# Working through nanobody mutants against a DUF1971 protein

An arginine sits on a strand near this target's N terminus, flanked by a tyrosine and a glutamate and followed shortly by a pair of prolines. The target is a DUF1971 domain-containing protein from an uncultured Roseobacter species, possibly just one domain of it, and the binder is a 118-residue nanobody. All structures and outcomes here are model predictions, so experiments could tell a different story.

Target sequence: MPEGLQKYRETPPFTADDVPPSLLRDHATKEGVWACVCVTDGRISLHIVDDDVEQMHELSSGEKYLVAPMLRHRVALSEDAVFHIEFLQKALESDDDPHD

Starting nanobody: QVQLQESGGGLVQPGGSLRLSCIASGRTPSTYLLGWFRQVPGKERTFVSGIELKDDSTYYVNSVKGRFTISRDRAKNTVYLQMNSLKPEDTAVYYCAAEISFGAADYWGQGTQVTVSS

Structure prediction before any mutation:
Amino acid sequence: MPEGLQKYRETPPFTADDVPPSLLRDHATKEGVWACVCVTDGRISLHIVDDDVEQMHELSSGEKYLVAPMLRHRVALSEDAVFHIEFLQKALESDDDPHD
Amino acid sequence: QVQLQESGGGLVQPGGSLRLSCIASGRTPSTYLLGWFRQVPGKERTFVSGIELKDDSTYYVNSVKGRFTISRDRAKNTVYLQMNSLKPEDTAVYYCAAEISFGAADYWGQGTQVTVSS
Repeated sequence: MPEGLQKYRETPPFTADDVPPSLLRDHATKEGVWACVCVTDGRISLHIVDDDVEQMHELSSGEKYLVAPMLRHRVALSEDAVFHIEFLQKALESDDDPHD
Repeated sequence: QVQLQESGGGLVQPGGSLRLSCIASGRTPSTYLLGWFRQVPGKERTFVSGIELKDDSTYYVNSVKGRFTISRDRAKNTVYLQMNSLKPEDTAVYYCAAEISFGAADYWGQGTQVTVSS
């Protein structure tokens, strides 16, 4: 986990029956937004797409994968997959630094 | 197509309160999240607070927990951000955002300025 990330949102669980369609197509988060794919049951194939190169990461129950901002990706689900998404951003600058 | 209209910004002294409103209008398919982001000049927009429309779960960044409260009126398609105990560091343009495509803030309002200064 990159330093300074703060989770600000955790979705309810998704299944093959209610997974948002945008997750099944190539998509990316906005600048400054990390997304963590968190699998609780079944399997998910996470496809990372960078120009012409595609990498696949298989995630099983209990596994997580942190997707960087603006990185194109999509998921493919087994019929029994259950997962949720955590969204993170870098925390605002701390006031506890006594510089100046 | 969804249109968002913010209101309620202004100038307030430290410790003061403001209530932001955001009215969503137009035809909307399922919306996953309504919420607020804020932007300080020279920096990216950052999440402040949001409400999941599936189950009304609410989210807050740590710097506003206990001071800001998000709520909504389903009948009016309106989300509110009650901002109490305002600090100078809360000064920013506040944007209402709607998430129609999951994981993306697809629609934004025009922004409303909140200035906390003595």

Numbering runs sequentially along each chain, with no antibody scheme. Each mutant is built on and compared with the incumbent, the best design so far. Every change is in the binder.

## Leu33→Ile/Tyr59→His

This mutant shifts a branch point in CDR1 and shrinks an aromatic ring in CDR2. The starting design has no reliable docked position, so neither old residue has known partners. The prediction is a worse binder. The mutant doesn't dock convincingly either, leaving no contacts to explain the drop.

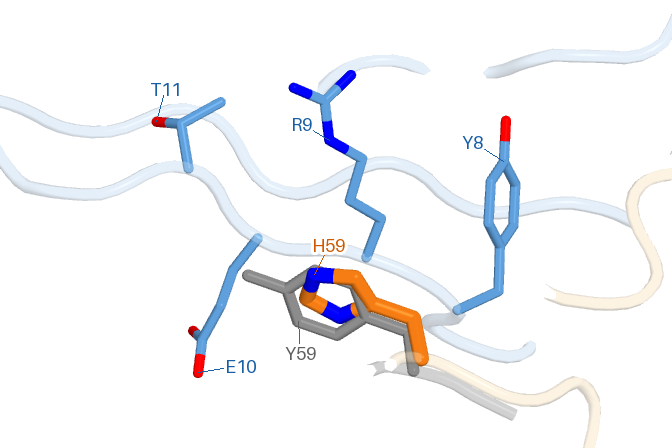
Tyr59→His near target Tyr8, Arg9, Glu10 and Thr11, with the old side chain gray, the new one orange and target residues blue. Dashes in these pictures mark polar contacts in a single prediction; the description keeps to bonds found in a majority of the models.

## Lys54→Arg/Ser101→Leu

Again starting without known contacts, we swap one positive side chain for another in CDR2 and put a hydrophobe in place of a CDR3 hydroxyl. The predicted interaction suffers. Placement stays uncertain, and this pair alone can't tell us which change is responsible.

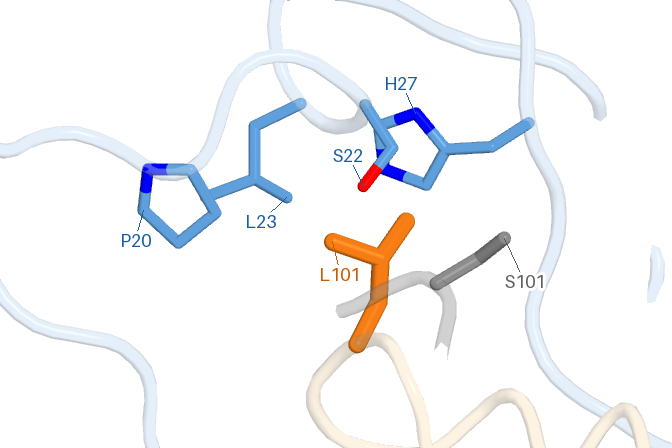
Ser101→Leu near target Pro20, Ser22, Leu23 and His27, with the old binder laid onto the new pose.

## Leu33→Lys/Phe102→Leu

CDR1 gains a positive charge and CDR3 loses an aromatic ring, both at positions with no established partners. This form is expected to grip the target less tightly. With no trustworthy complex on either side of the comparison, the cause is open.

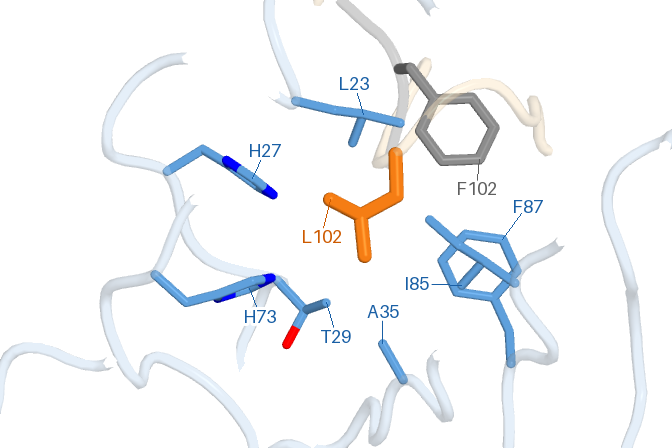
Phe102→Leu among target Leu23, His27, Thr29, Ala35, His73, Ile85 and Phe87.

## Glu99→Pro/Ser101→Arg

These changes replace two CDR3 residues of unknown contacts, making the loop more positive and restricting its backbone. The modelled interface is likely worse than the incumbent's. No dependable binding mode emerges to show why.

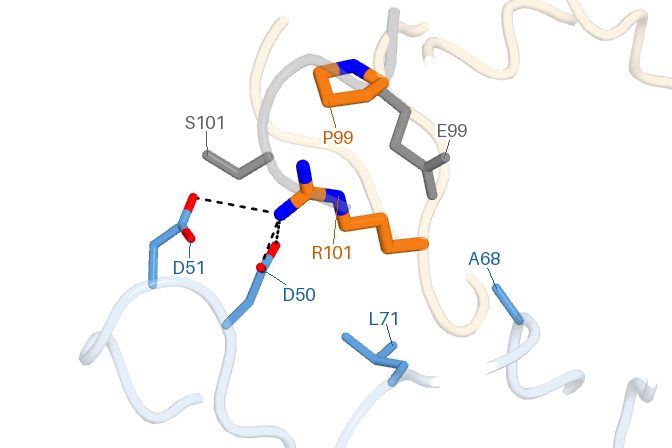
Glu99→Pro/Ser101→Arg with target Asp50, Asp51, Ala68 and Leu71, the old binder laid onto the new pose.

## Leu33→Glu

The CDR1 leucine, still without assigned partners, becomes an acid. Once it is in the sequence, predicted affinity is lower. The docking remains unresolved and offers no explanation, so the starting design is still the incumbent.

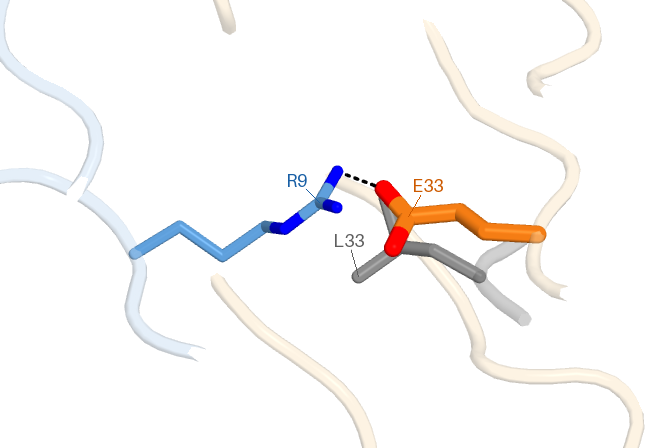
Leu33→Glu beside target Arg9.

## Lys54→Arg

Now the CDR2 lysine, whose contacts are unknown, is changed alone. With arginine there, the binder is predicted to hold the target more firmly, and this mutant becomes the incumbent.

We also get a credible complex. Arg54 forms a salt bridge with target Asp18, hydrogen-bonds to the backbone of Pro12 and Pro13, and rests against Pro12 and Phe14. Its flat guanidinium group can donate hydrogen bonds over a wider span than lysine's amine, which probably suits a loop offering both carbonyls and an acid. In hindsight, Ser101→Leu looks like the liability in the earlier pair.

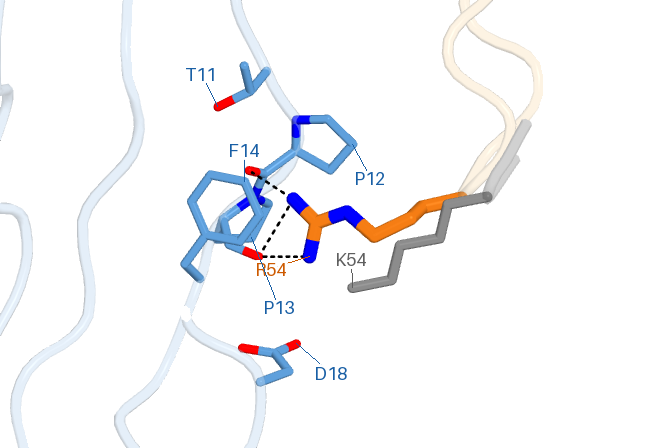
Lys54→Arg with target Thr11, Pro12, Pro13, Phe14 and Asp18.

## Glu52→Pro/Gly103→Ser

In CDR2, Glu52 makes a salt bridge with target Arg9 and leans on Pro12, while Gly103 in CDR3 just grazes target Phe87. Changing both gives a worse predicted binder. The complex becomes uncertain again. Losing the charge pair is a plausible cause, though adding a side chain at 103 could contribute.

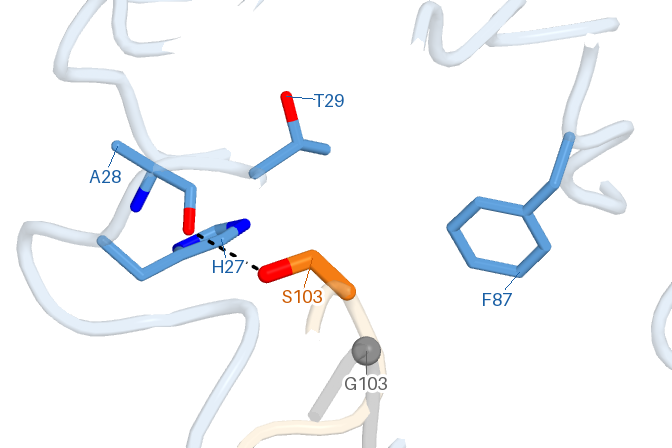
Gly103→Ser near target His27, Ala28, Thr29 and Phe87.

## Ser101→Thr

Ser101 makes only slight contact with target Ser22, and threonine keeps its hydroxyl while adding a methyl. The predicted interaction is essentially unaffected. Thr101 brushes Ser22 just as lightly, so the methyl seems to find little to do. The incumbent keeps its serine.

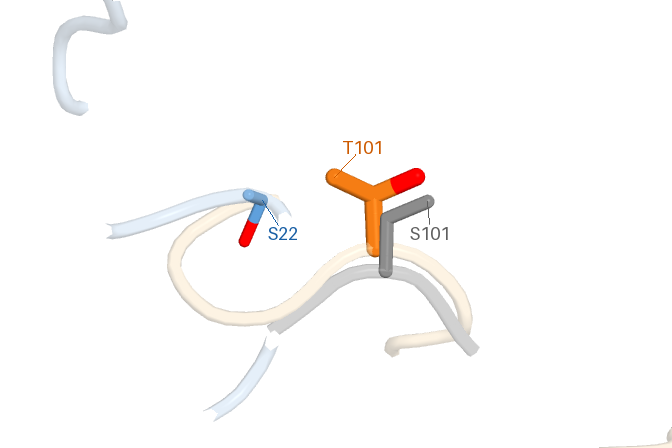
Ser101→Thr beside target Ser22.

## Tyr32→Trp/Leu33→His

In CDR1, Tyr32 lies against target Pro20 and Leu33 against Arg9. The form carrying both changes is expected to grip far less tightly. It has no reliable placement. Tryptophan may be too big beside Pro20, or histidine a poor substitute for leucine's nonpolar surface; the pair doesn't separate these possibilities.

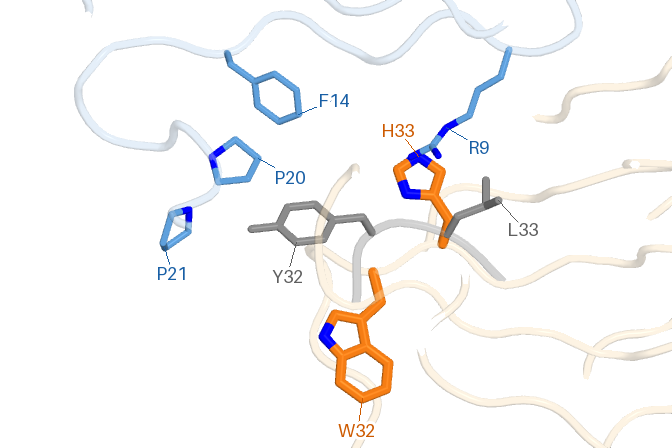
Tyr32→Trp/Leu33→His laid onto the earlier design's pose, with target Arg9, Phe14, Pro20 and Pro21.

## Asp55→Phe

Asp55 in CDR2 sits against target Pro12, and aromatic rings often stack well on prolines. The modelled interface is likely worse than the incumbent's. No convincing pose survives, which suggests that this spot next to Arg54 suits a short polar residue better than a bulky ring.

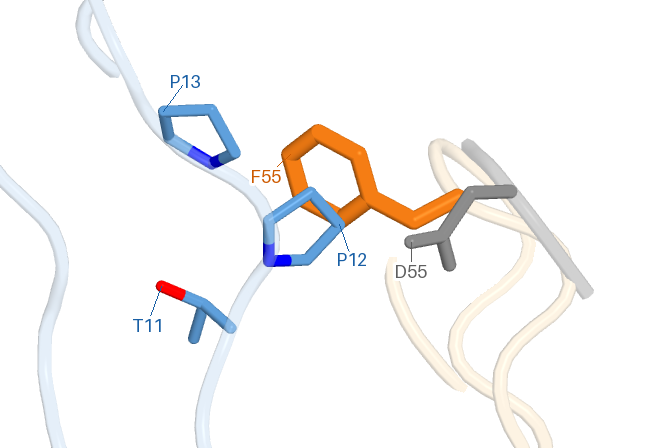
Asp55→Phe laid onto the earlier design's pose, with target Thr11, Pro12 and Pro13.

## Glu52→Ile/Phe102→Glu

Glu52 pairs with target Arg9 and touches Pro12. Phe102 nestles among target Thr11, Phe14, Pro20, Leu23, Ile85 and Phe87, and its backbone hydrogen-bonds to Ser22. With both replaced, predicted affinity is much lower.

The model can no longer place the binder. The mutant removes a salt bridge and puts a carboxylate where the surroundings were mostly nonpolar, and either could be costly.

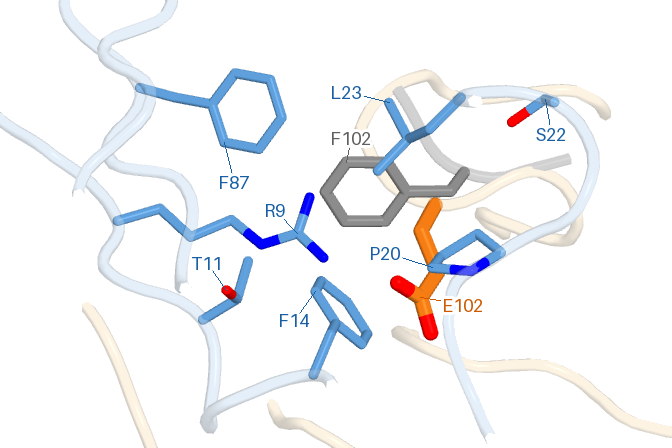
Phe102→Glu laid onto the earlier design's pose, with target Arg9, Thr11, Phe14, Pro20, Ser22, Leu23 and Phe87.

## Ile100→Thr/Ser101→Thr

Ile100 in CDR3 has no lasting contact with the target, and Ser101 only skims target Ser22. With two threonines, the binder is predicted to hold on more firmly. Both changes go into the incumbent, alongside Arg54.

The contacts don't explain the gain: Thr100 still has no steady partner, and Thr101 still skims Ser22. Since Ser101→Thr alone was neutral, the benefit probably comes from position 100 or from the combination, perhaps through the loop's shape.

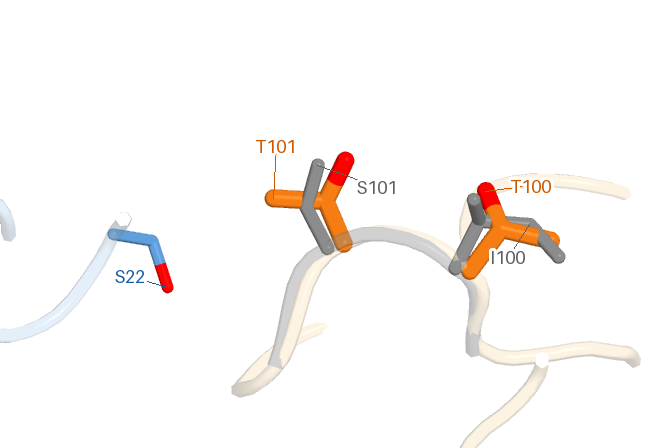
Ile100→Thr/Ser101→Thr with target Ser22.

## Leu33→Tyr

Leu33 packs against target Arg9, and a tyrosine ring could in principle stack with that arginine. The result is a much worse predicted binder, with no dependable pose. Ile, Lys, Glu and His have also appeared here in losing mutants, though only Glu was alone. My inference is that the spot favors leucine's particular shape and nonpolar character.

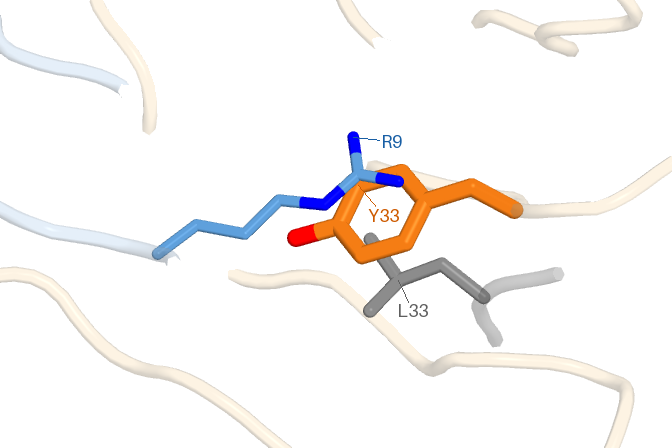
Leu33→Tyr beside target Arg9.

## Asp55→Ser/Ala104→Ile

Asp55 rests on target Pro12, and Ala104 in CDR3 makes glancing contact with target Lys30. The predicted interaction suffers when both change. The complex stays recognizable, but Ser55 hardly reaches Pro12, and Ile104 gets no more out of Lys30 than alanine did. Thinner packing at 55 with nothing gained at 104 would account for it, though neither change is isolated.

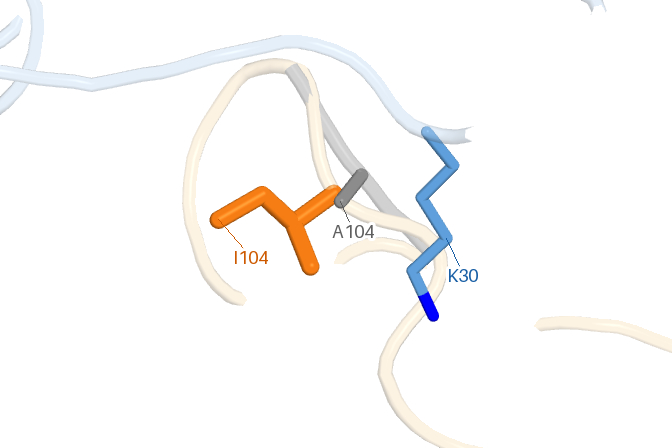
Ala104→Ile beside target Lys30.

## Asp55→Glu/Gly103→Val

This lengthens the acid that lies on target Pro12 and adds a branched side chain where glycine grazes target Phe87. This form is expected to grip far less tightly, and its docking is unreliable. Valine may crowd the target or strain a turn that needs glycine, but the longer acid could also be at fault.

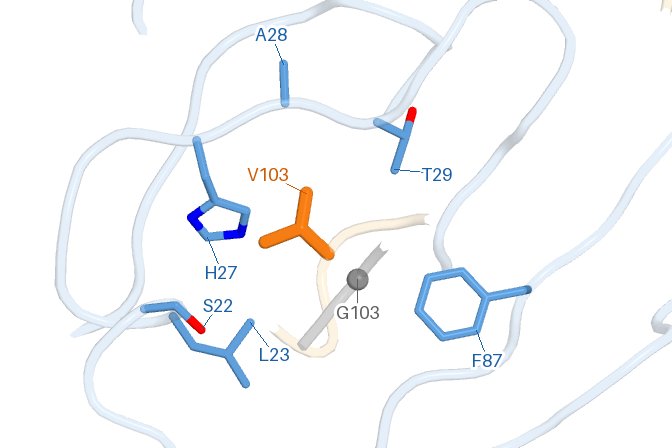
Gly103→Val near target Ser22, Leu23, His27, Ala28, Thr29 and Phe87.

## Glu99→Gln

Glu99 in CDR3 forms a salt bridge with target Arg9, and glutamine keeps nearly the same shape without the charge. The modelled interface is likely far worse than the incumbent's. The binder loses its defined position. Because so little else changes, this is the clearest sign that Arg9 needs a negative partner here.

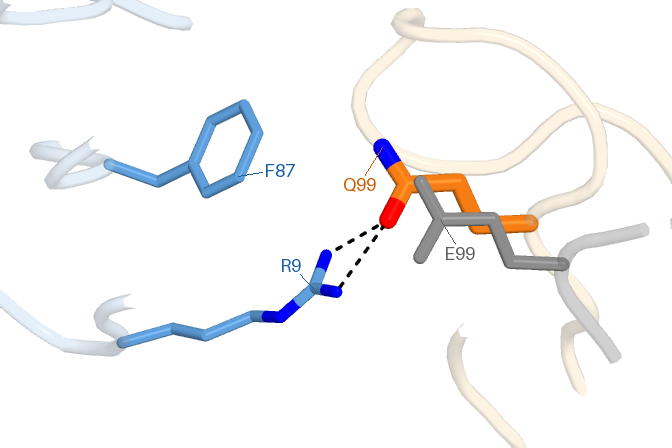
Glu99→Gln with target Arg9 and Phe87.

## Glu52→Pro

Glu52, which bridges to target Arg9 and contacts Pro12, now becomes proline with no accompanying change. Predicted affinity is much lower, and no credible complex remains, so this change can do the damage alone. Proline may distort CDR2, but the lost carboxylate is common to every mutant at 52, including the one with isoleucine.

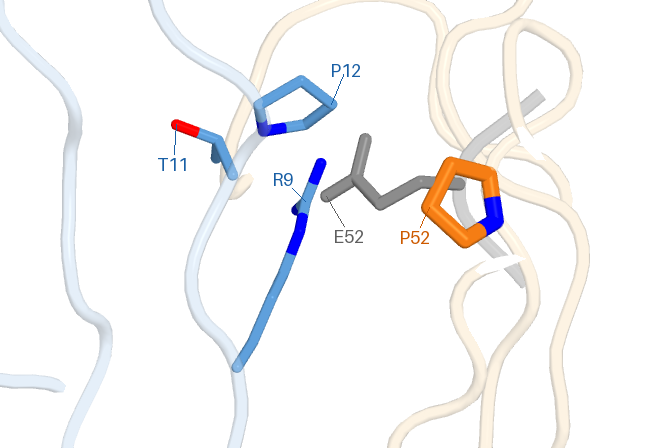
Glu52→Pro laid onto the earlier design's pose, with target Arg9, Thr11 and Pro12.

## Phe102→Pro

Phe102 contacts target Thr11, Phe14, Pro20, Leu23, Ile85 and Phe87, with a backbone hydrogen bond to Ser22. Proline is much smaller and constrains the backbone. With it, the binder is predicted to hold the target far more firmly, and this mutant takes over as incumbent.

Pro102 keeps only the packing against Pro20 and Phe87, but its neighbors gain. Binder Thr101 now packs against and hydrogen-bonds to target Ser22, and Gly103 makes a backbone-to-backbone hydrogen bond with target Lys30. Proline probably sets CDR3 in a shape that fits better while staying nonpolar. Leucine and glutamate, each tried only in a losing pair, would impose no such constraint.

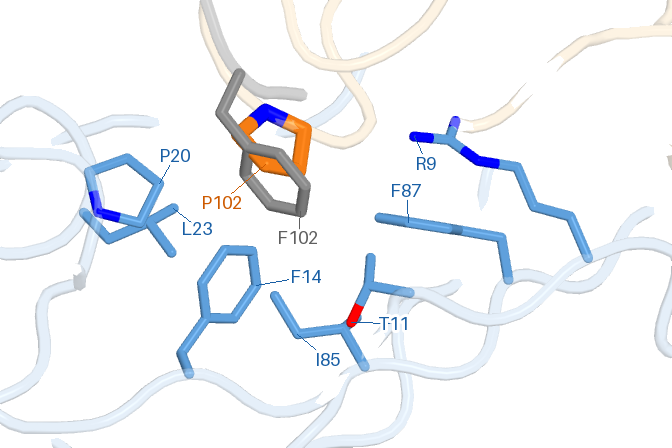
Phe102→Pro with target Arg9, Thr11, Phe14, Pro20, Leu23, Ile85 and Phe87.

## The resulting design

The best design overall is Lys54→Arg/Ile100→Thr/Ser101→Thr/Phe102→Pro. It is predicted to bind far better than the start, with a confidently modelled interface.

Final sequence: QVQLQESGGGLVQPGGSLRLSCIASGRTPSTYLLGWFRQVPGKERTFVSGIELRDDSTYYVNSVKGRFTISRDRAKNTVYLQMNSLKPEDTAVYYCAAETTPGAADYWGQGTQVTVSS

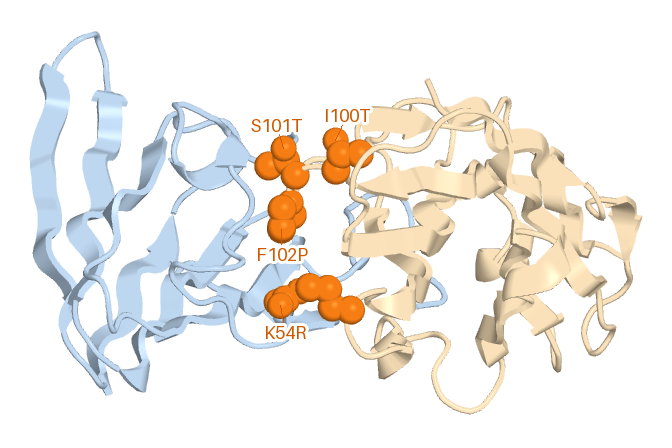
The whole final complex, target pale blue and binder pale orange, with side chains that differ from the start as orange spheres.

## What this target wants

The predictions favor building around target Arg9, with acids at binder positions 52 and 99 and leucine packed against it at 33. On the target loop from Pro12 to Asp18, they favor arginine at 54, which reaches both backbone and acid, and a short aspartate at 55.

In CDR3 they favor shape over bulk: threonines at 100 and 101, proline at 102 against target Pro20 and Phe87, and small residues at 103 and 104 beside Lys30. Glycine and alanine at those last two were only ever changed in pairs, so that preference is tentative.

Binder Tyr32 covers target Phe14 and Pro20, and Tyr59 lies along Tyr8, Arg9 and Glu10, although neither was tested alone. The framework takes part too, with Phe47 on target Tyr8 and Lys43 paired with Asp96. Binder Glu44 sits close to the like-charged target Glu31, a possible weak spot that no mutant probes.

The predictions argue against removing either acid beside Arg9, putting rings at 33 or 55, or placing a large side chain at 101.